# Redesigning a nanobody against an Hpt domain

The target was an Hpt domain-containing protein from Comamonadaceae, and the sequence used may be a single domain of it. Its binding site was mostly helical, with nonpolar side chains bordered by polar and charged ones. The binder was a 116-residue nanobody. Every structure, and every gain, loss or tie in binding, was computed rather than measured.

Target sequence: MTSSEASSSNQYLALDIGMAMMGSESSLRKILKTVETSLSANIPEIWKALEEDNIAVANRLLHGIKGYVPIFCTEPLVDQVTQTEVLSKTEPAAAVKPLFALLAPKLESLLVEIRAYVAQGPA

Starting nanobody: EVQLVESGGGLVQAGGSLRLFCAASGFTFEDSPAAWLRQAPGKRREWVALIANDRFIVYADSVKDRFTISRDNAKNTVSLQMNSLKPEDTAIYFCARLEPRRPILWGQGTQVTVSS

Backbone model:
């Protein structure tokens, strides 16, 4: 399997920008391990914040995700994260919750793709 | 016109400190990923630090706990505080910035030389 073929089969993960910015696969893998850890924790935390009507916490967590997705993700996913984060600045949790319900499964699929990429690296 | 300019490089003794700055014109760093990389003579460019925003910051193992990347939105700068410098930190340091839907923007680089 070539790197090009693996990249073209991902739905949400896009590595070209990240590779160019980081300069090596080992650096990219290190950062993606950090993304995987952070995103795994943030998804349920955002749900909890929205369920508790705590929009400030939900926005803070979405803002963190918005920061790194342009490096690693396809443009449609970047747009959806951005839209959800922007709405969370001005709207209550009830308005944000339906958007996050659409976004969360895509973020979970991204995690699967990240784990697969990281697993391909040297032992 | 969109530009990045690095500054703050120079000559310092081992154990010393320097602070590098990356200033942007024609755009704002707010909510945009930025990185520092370095290139030593005869070596390929290597990543040093990434700040996506203030909540996501990652360092290369070789500089962790000695270097700190930060962003100052009021001054529209990204900086790299480098403490406990070693001769192996000698390199040209480059900043890079990602803006959505645009190519990665690179600075010209600033020389850091650490003497024994």
């Amino acid at each position: 399997m070539t790197s090009s073929e693996a990249s073209s089969s991902n739905q949400y993960l896009a590595l070209d920008i990240g590779m160019a910015m980081m300069g090596s696969e080992s650096s990219l893998r290190k950062i993606l391990k950090t993304v995987e850890t952070s995103l795994s924790a943030n998804i349920p935390e955002i749900w909890k914040a929205l369920e508790e009507d705590n929009i400030a916490v939900a926005n803070r967590l979405l803002h963190g995700i918005k920061g790194y997705v342009p490096i690693f993700c396809t443009e449609p996913l970047v747009d959806q994260v951005t839209q959800t984060e922007v709405l969370s600045k001005t709207e209550p949790a009830a308005a944000v919750k339906p958007l996050f319900a659409l976004l969360a499964p895509k973020l979970e699929s991204l995690l699967v793709e990240i784990r697969a990429y990281v697993a391909q690296g040297p032992a | 016109e969109v530009q990045l300019v690095e500054s703050g490089g120079g000559l310092v003794q081992a154990g010393g400190s320097l602070r590098l700055f990356c200033a942007a014109s024609g755009f704002t760093f707010e909510d945009s990923p930025a990185a520092w990389l370095r290139q030593a003579p005869g070596k390929r460019r290597e990543w040093v630090a990434l700040i996506a925003n203030d909540r996501f910051i990652v360092y290369a193992d070789s500089v962790k706990d000695r270097f700190t990347i930060s962003r100052d939105n009021a001054k529209n700068t990204v900086s790299l505080q480098m403490n406990s410098l070693k001769p192996e930190d000698t390199a040209i340091y480059f900043c890079a910035r990602l803006e959505p839907r645009r190519p990665i923007l690179w600075g010209q680089g600033t020389q850091v030389t650490v003497s024994s």

Numbering is sequential along each chain and follows no antibody scheme. At the start, the nanobody's framework residue Trp47 and CDR2 residues Leu50 and Phe56 covered a patch that included target Met22, Ile31, Tyr68 and Ile71. From CDR3, Leu98 and Ile104 rested on target Ile17 and Met21. Each round tested replacements against the parent, meaning the best design up to that point.

## Round 1: Asparagine in place of Leu50

With asparagine in place of Leu50, the nanobody ended up with far weaker predicted binding. Leucine had packed against target Met22, Ile31 and Ile71. The variant could not be placed reliably on the target, so its contacts were unknown, but a polar amide plausibly suited those greasy neighbours poorly. The starting design remained the parent.

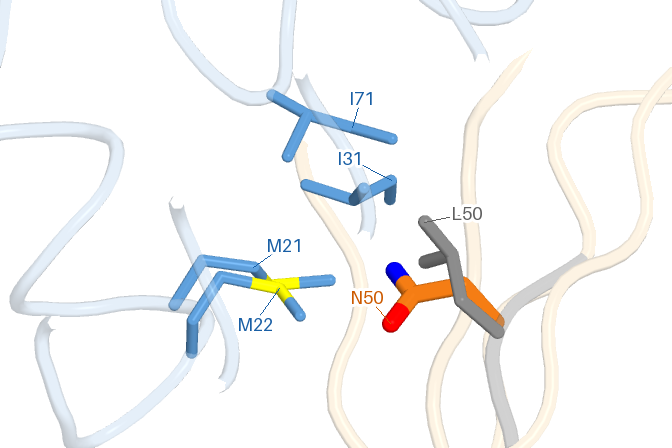
Asparagine (orange) in place of Leu50 (gray), with target Met21, Met22, Ile31 and Ile71 in blue. In every panel, a dashed line is a polar contact in that particular model; the description keeps to bonds found in a majority of the models.

## Round 2: Tyrosine in place of Leu50

With tyrosine in place of Leu50, the target was predicted to be held far more weakly than by the parent. The ring reached target Ile31 and Ile71 but not Met22. Nanobody Pro33, Ala52 and Phe56 lost their respective contacts with target Ile71, Tyr68 and Ile31, although packing appeared at target Arg60 and His63. The larger side chain may have pushed its neighbours out of position, and it was dropped.

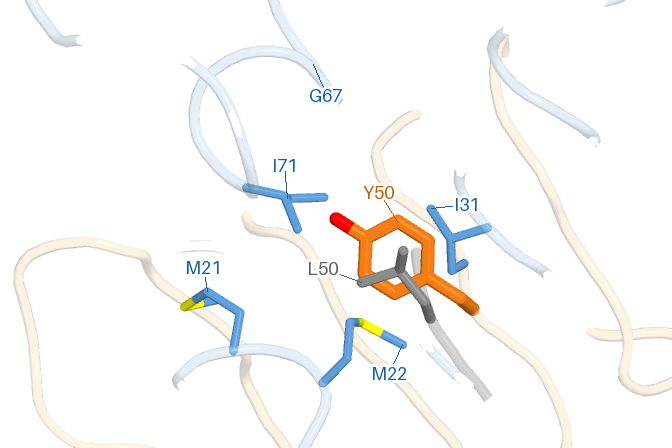
Tyrosine in place of Leu50, with target Met21, Met22, Ile31, Gly67 and Ile71.

## Round 3: Phenylalanine in place of Ala35, glutamate in place of Tyr59

The variant with phenylalanine in place of Ala35 and glutamate in place of Tyr59 was expected to bind much less strongly. In CDR1, alanine had grazed target Met21, whereas phenylalanine leaned on target Ile71. Position 59, in CDR2, only brushed target Lys30 either way. Nanobody Pro33, Leu50 and Ala52 all lost packing, which suggested crowding by the ring, though neither replacement was tested alone. Neither was kept.

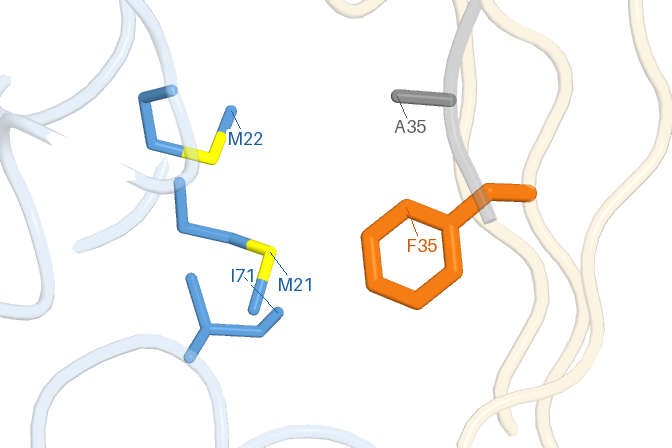
Phenylalanine in place of Ala35, with target Met21, Met22 and Ile71.

## Round 4: Tryptophan in place of Phe56, phenylalanine in place of Leu98

This round put tryptophan in place of Phe56 and phenylalanine in place of Leu98. Predicted affinity fell sharply. Tryptophan kept the old ring's contacts with target Ile31, Thr34, Val35 and Tyr68. Leu98 had touched target Ile17, Met21, Pro70 and Ile71, but phenylalanine retained only Met21. A flat ring perhaps fitted there less well than a branched chain. The parent stood.

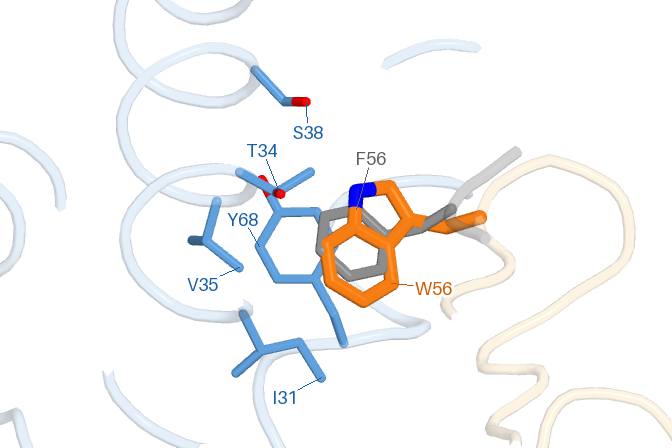
Tryptophan in place of Phe56, with target Ile31, Thr34, Val35, Ser38 and Tyr68.

## Round 5: Valine in place of Ile104

Valine in place of Ile104 was predicted to enhance affinity over the parent. One carbon smaller, it stayed on target Ala20 and Met21 and let go of Ile17. Over in CDR2, Asn53 and Asp54 gained hydrogen bonds to target His63, and Asn53 settled against target Gly67, while Val58 left target Thr34. The benefit may therefore have come from a shift in how the nanobody sat. This variant became the parent.

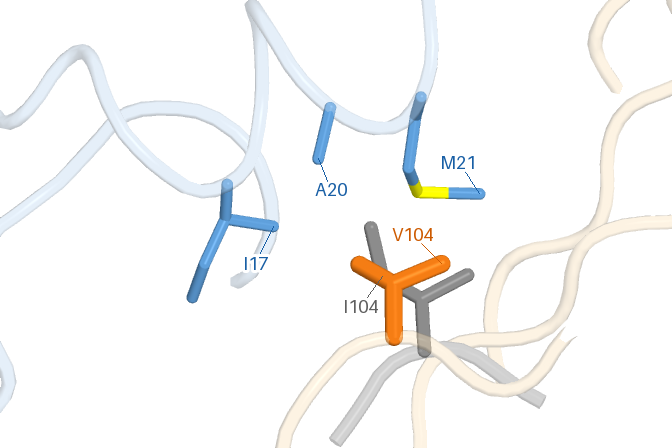
Valine in place of Ile104, with target Ile17, Ala20 and Met21.

## Round 6: Isoleucine in place of Leu50, tyrosine in place of Asn53, asparagine in place of Asp54

Given isoleucine in place of Leu50, tyrosine in place of Asn53 and asparagine in place of Asp54, the nanobody ended up with far worse computed binding. The set altered both the leucine on the target's nonpolar patch and the hydrogen-bond partners of target His63. No dependable binding arrangement emerged, so contacts could not show which change mattered. All were discarded.

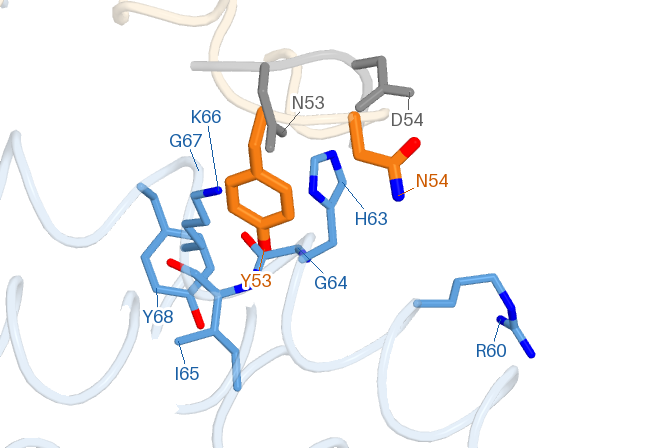
Tyrosine in place of Asn53 and asparagine in place of Asp54, laid onto the parent's pose near target Arg60, His63, Gly64, Gly67 and Tyr68.

## Round 7: Tyrosine in place of Leu50, glutamate in place of Tyr59

With tyrosine in place of Leu50 and glutamate in place of Tyr59, the modelled grip on the target was far weaker than the parent's. Tyr50 kept target Ile71 and hydrogen-bonded to the backbone of target Gly67, but abandoned Met22 and Ile31. Glu59 made no lasting contact. As in round 2, nanobody Pro33 and Ala52 lost packing, and the new hydrogen bond apparently could not compensate. The parent was retained.

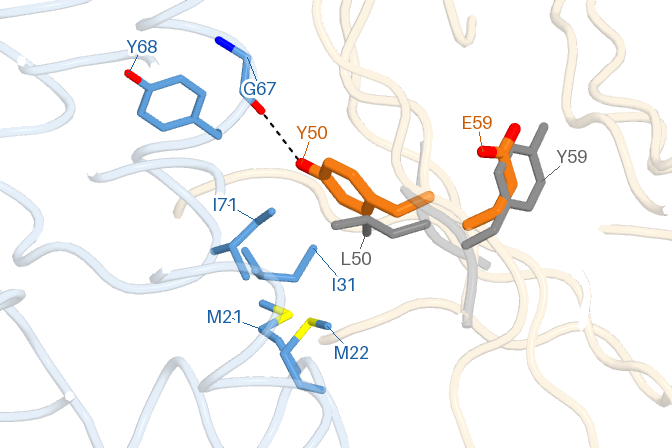
Tyrosine in place of Leu50 and glutamate in place of Tyr59, with target Met22, Ile31, Gly67, Tyr68 and Ile71.

## Round 8: Isoleucine in place of Ala96

The variant with isoleucine in place of Ala96 was predicted to bind less strongly. This CDR3 alanine had scarcely reached target Met21, and isoleucine packed against it. That seemingly suitable nonpolar contact did not explain the decline. Alanine stayed.

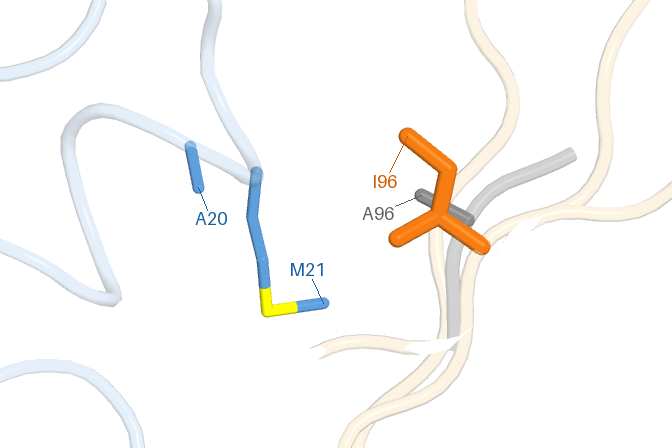
Isoleucine in place of Ala96, with target Ala20 and Met21.

## Round 9: Isoleucine in place of Leu50

Next came isoleucine in place of Leu50, on its own. Computed affinity dropped steeply. Isoleucine held target Met22 but lost Ile31 and Ile71, and nanobody Trp47, Ala52 and Asn53 also lost packing. The two side chains are similarly greasy, but isoleucine branches closer to the backbone, so shape seemed to matter here as well as chemistry. Leucine stayed.

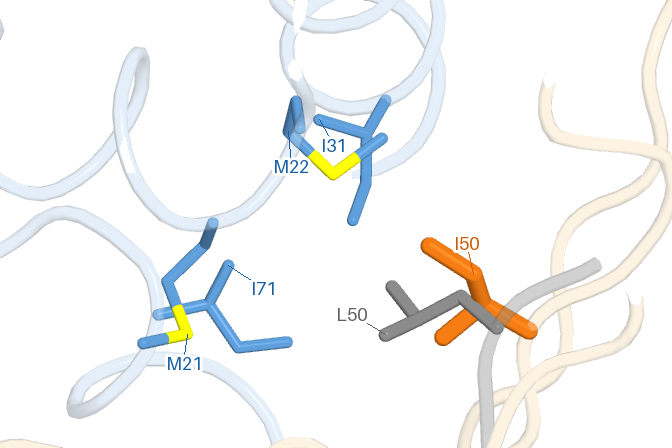
Isoleucine in place of Leu50, with target Met21, Met22, Ile31 and Ile71.

## Round 10: Isoleucine in place of Arg55, aspartate in place of Val58

Isoleucine in place of Arg55 and aspartate in place of Val58, both in CDR2, were together predicted to raise affinity above the parent's. Arginine had lain against target Arg60 and Gly64. Isoleucine kept those contacts and added His63, presumably also relieving repulsion between positive charges. Valine had only skimmed target Ile31, whereas aspartate packed against it and hydrogen-bonded to target Thr34. Either or both could have helped, and both entered the new parent.

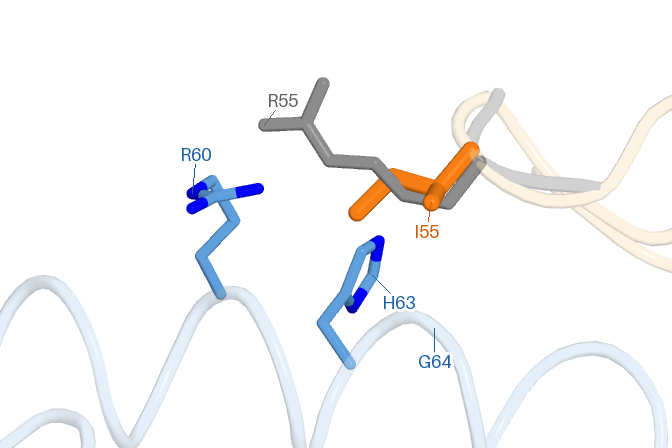
Isoleucine in place of Arg55, with target Arg60, His63 and Gly64.

## Round 11: Tyrosine in place of Val104

As for tyrosine in place of Val104, predicted binding ended up far worse. Tyrosine preserved valine's packing against target Met21 and added a hydrogen bond to its backbone. However, nanobody Leu98 came away from target Ile17 and Pro70, and nanobody Asn53 from target Gly67. Those losses may have outweighed the local gain, and the replacement was set aside.

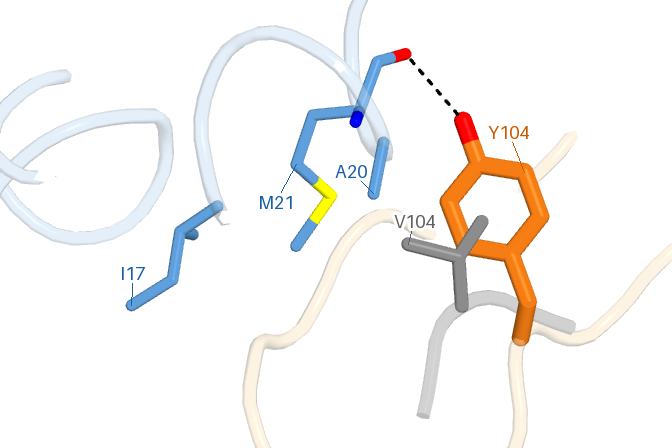
Tyrosine in place of Val104, with target Ile17, Ala20 and Met21.

## Round 12: Leucine in place of Phe29, glutamate in place of Asp54

With leucine in place of Phe29 and glutamate in place of Asp54, the target was predicted to be engaged less well than by the parent. Position 29, in CDR1, had no stable target contact in either form, and glutamate maintained aspartate's hydrogen bond to target His63. The contacts left this result unexplained. The pair was not kept.

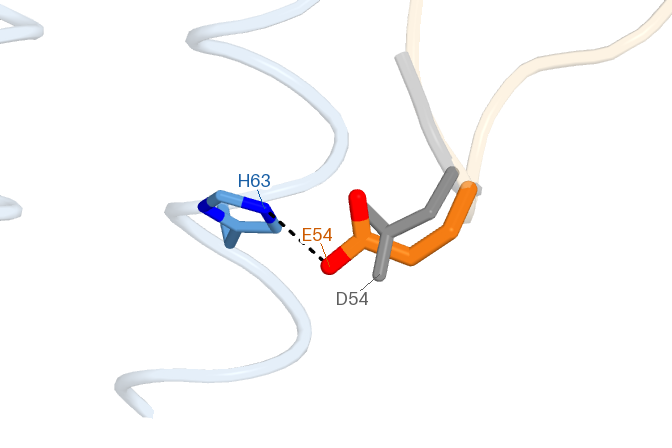
Glutamate in place of Asp54, with target His63.

## Round 13: Threonine in place of Asp54, isoleucine in place of Phe56, valine in place of Arg101

The variant with threonine in place of Asp54, isoleucine in place of Phe56 and valine in place of Arg101 was expected to bind far more weakly. In the parent, Asp54 bonded to target His63, Phe56 covered the patch around target Tyr68, and Arg101 in CDR3 formed salt bridges with target Glu75 and Asp79. Disturbing any of these could have hurt, but the variant's placement was too uncertain to tell. The parent was unchanged.

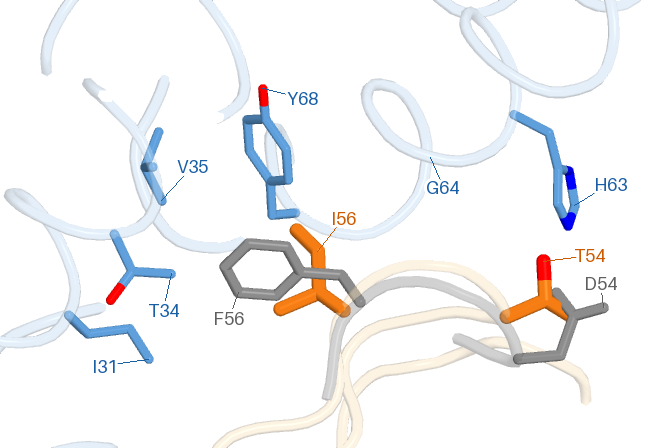
Isoleucine in place of Phe56 and threonine in place of Asp54, laid onto the parent's pose near target Ile31, Thr34, Val35, His63 and Tyr68.

## Round 14: Asparagine in place of Asp31, glutamate in place of Pro103, tryptophan in place of Val104

The nanobody received asparagine in place of Asp31, glutamate in place of Pro103 and tryptophan in place of Val104. Predicted affinity improved. Positions 31 (CDR1) and 103 (CDR3) made no persistent target contact before or after. Valine had rested only on target Met21, while tryptophan spread across Ile17, Ala20, Met21 and Ile71 and hydrogen-bonded to the Ile17 backbone.

Nanobody Leu98 gave up target Ile17 and Ile71, but nanobody Arg102 gained contacts with Ile17 and the Pro70 backbone. Tryptophan's broad ring, covering surface that tyrosine had missed, was a plausible contributor, although it was never tested alone. All three replacements were carried forward.

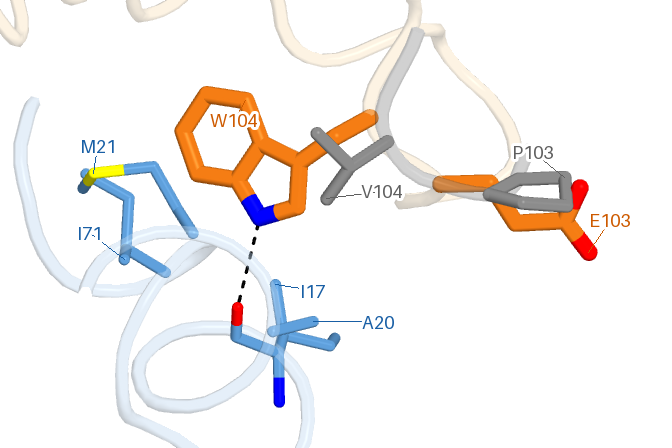
Tryptophan in place of Val104 and glutamate in place of Pro103, with target Ile17, Ala20, Met21 and Ile71.

## Round 15: Glutamine in place of Tyr59

Glutamine in place of Tyr59 was predicted to leave affinity near the parent's. Both side chains merely brushed target Lys30, so there was probably little to lose or gain at this edge of the site. Tyrosine stayed.

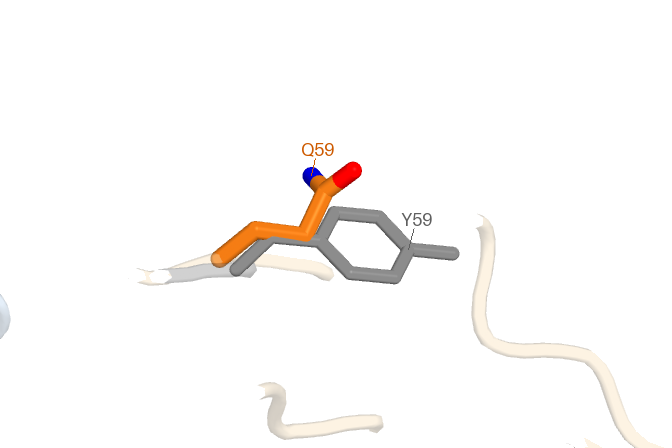
Glutamine in place of Tyr59, with no target residue near enough to be drawn.

## Round 16: Glutamine in place of Asp58

As for glutamine in place of Asp58, modelled binding ended up about the same. Glutamine still touched target Ile31 but lacked aspartate's salt bridge to target Lys30 and its contacts with Thr34. Polar interactions compete with water, so these may have been worth little overall. The parent kept aspartate.

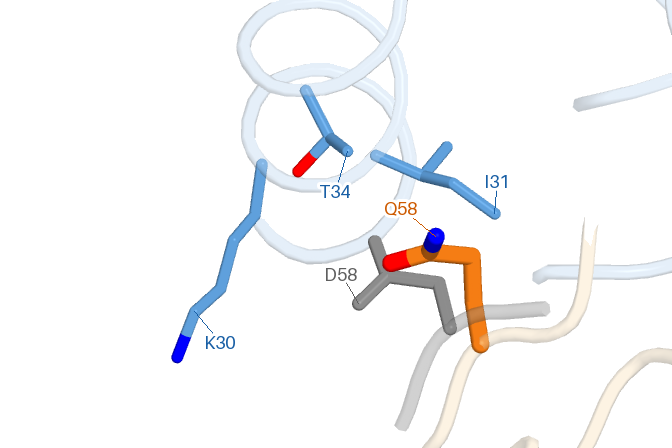
Glutamine in place of Asp58, with target Lys30, Ile31 and Thr34.

## Round 17: Tryptophan in place of Phe56

With tryptophan in place of Phe56, the target was predicted to be held about as well as by the parent. The larger ring covered the same target residues, Ile31, Thr34, Val35 and Tyr68, and added a hydrogen bond to Ser38. This tolerance pointed to Phe98 as the likelier problem in round 4, although the parent had since changed. Phe56 was retained.

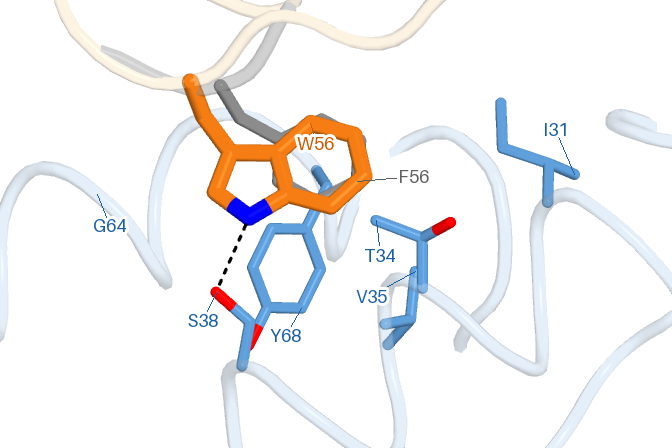
Tryptophan in place of Phe56, with target Ile31, Thr34, Val35, Ser38 and Tyr68.

## Round 18: Serine in place of Asn53

The variant with serine in place of Asn53 was expected to bind about as strongly as the parent. Asparagine had bonded to the backbone of target His63 and packed against Gly67, which the shorter serine hardly reached. Nanobody Asp54 and Ile55 also lost their His63 contacts, suggesting that this cluster was dispensable in this parent. Serine was not adopted.

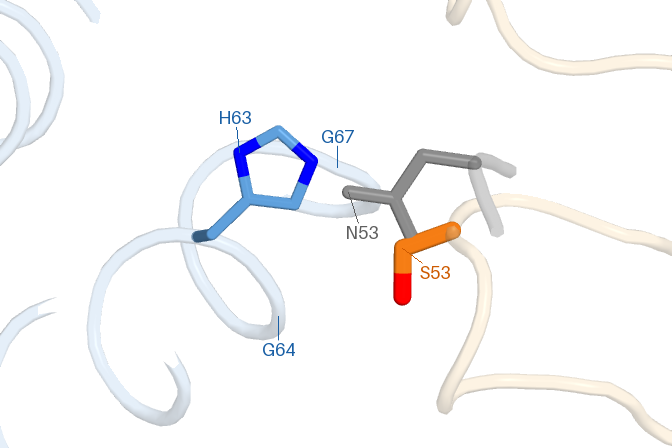
Serine in place of Asn53, with target His63, Gly64 and Gly67.

## The final design and what the target wants

The best design came from round 14 and was predicted to bind far better than the starting nanobody. Its replacements were Asn31, Ile55, Asp58, Glu103 and Trp104.

Final nanobody: EVQLVESGGGLVQAGGSLRLFCAASGFTFENSPAAWLRQAPGKRREWVALIANDIFIDYADSVKDRFTISRDNAKNTVSLQMNSLKPEDTAIYFCARLEPRREWLWGQGTQVTVSS

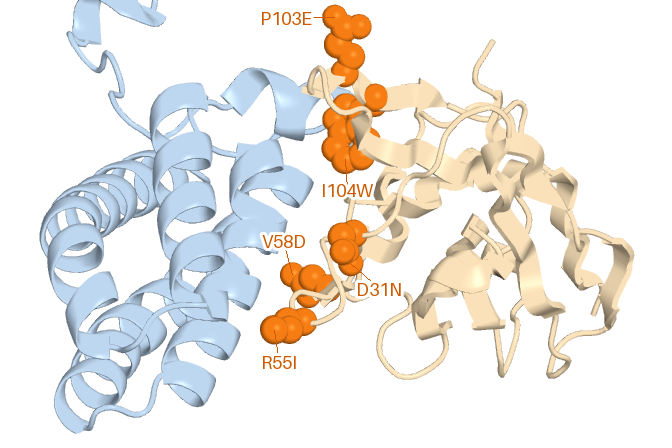
The final complex, with the target pale blue, the nanobody pale orange and side chains that differ from the start as orange spheres.

The predictions favored a binder that closely fitted the target's nonpolar surface. Nanobody Trp47 and Leu50 covered the region around target Met22, Ile31 and Ile71, and leucine far outperformed every alternative tried at position 50. At position 56, either phenylalanine or tryptophan suited the patch by target Val35 and Tyr68. Leu98 and Arg102 met target Pro70, and Trp104, introduced alongside other replacements, spanned target Ile17, Ala20 and Met21.

Around that core, the predictions favored uncharged Ile55 beside target Arg60, paired with Asp58 near target Lys30 and Thr34. They tolerated serine at nanobody position 53 and glutamine at 58 or 59. They argued against tyrosine at 104, isoleucine at 96, and the combinations containing phenylalanine at 35 or 98. Above all, they disfavored gaining a hydrogen bond at the expense of established nonpolar packing.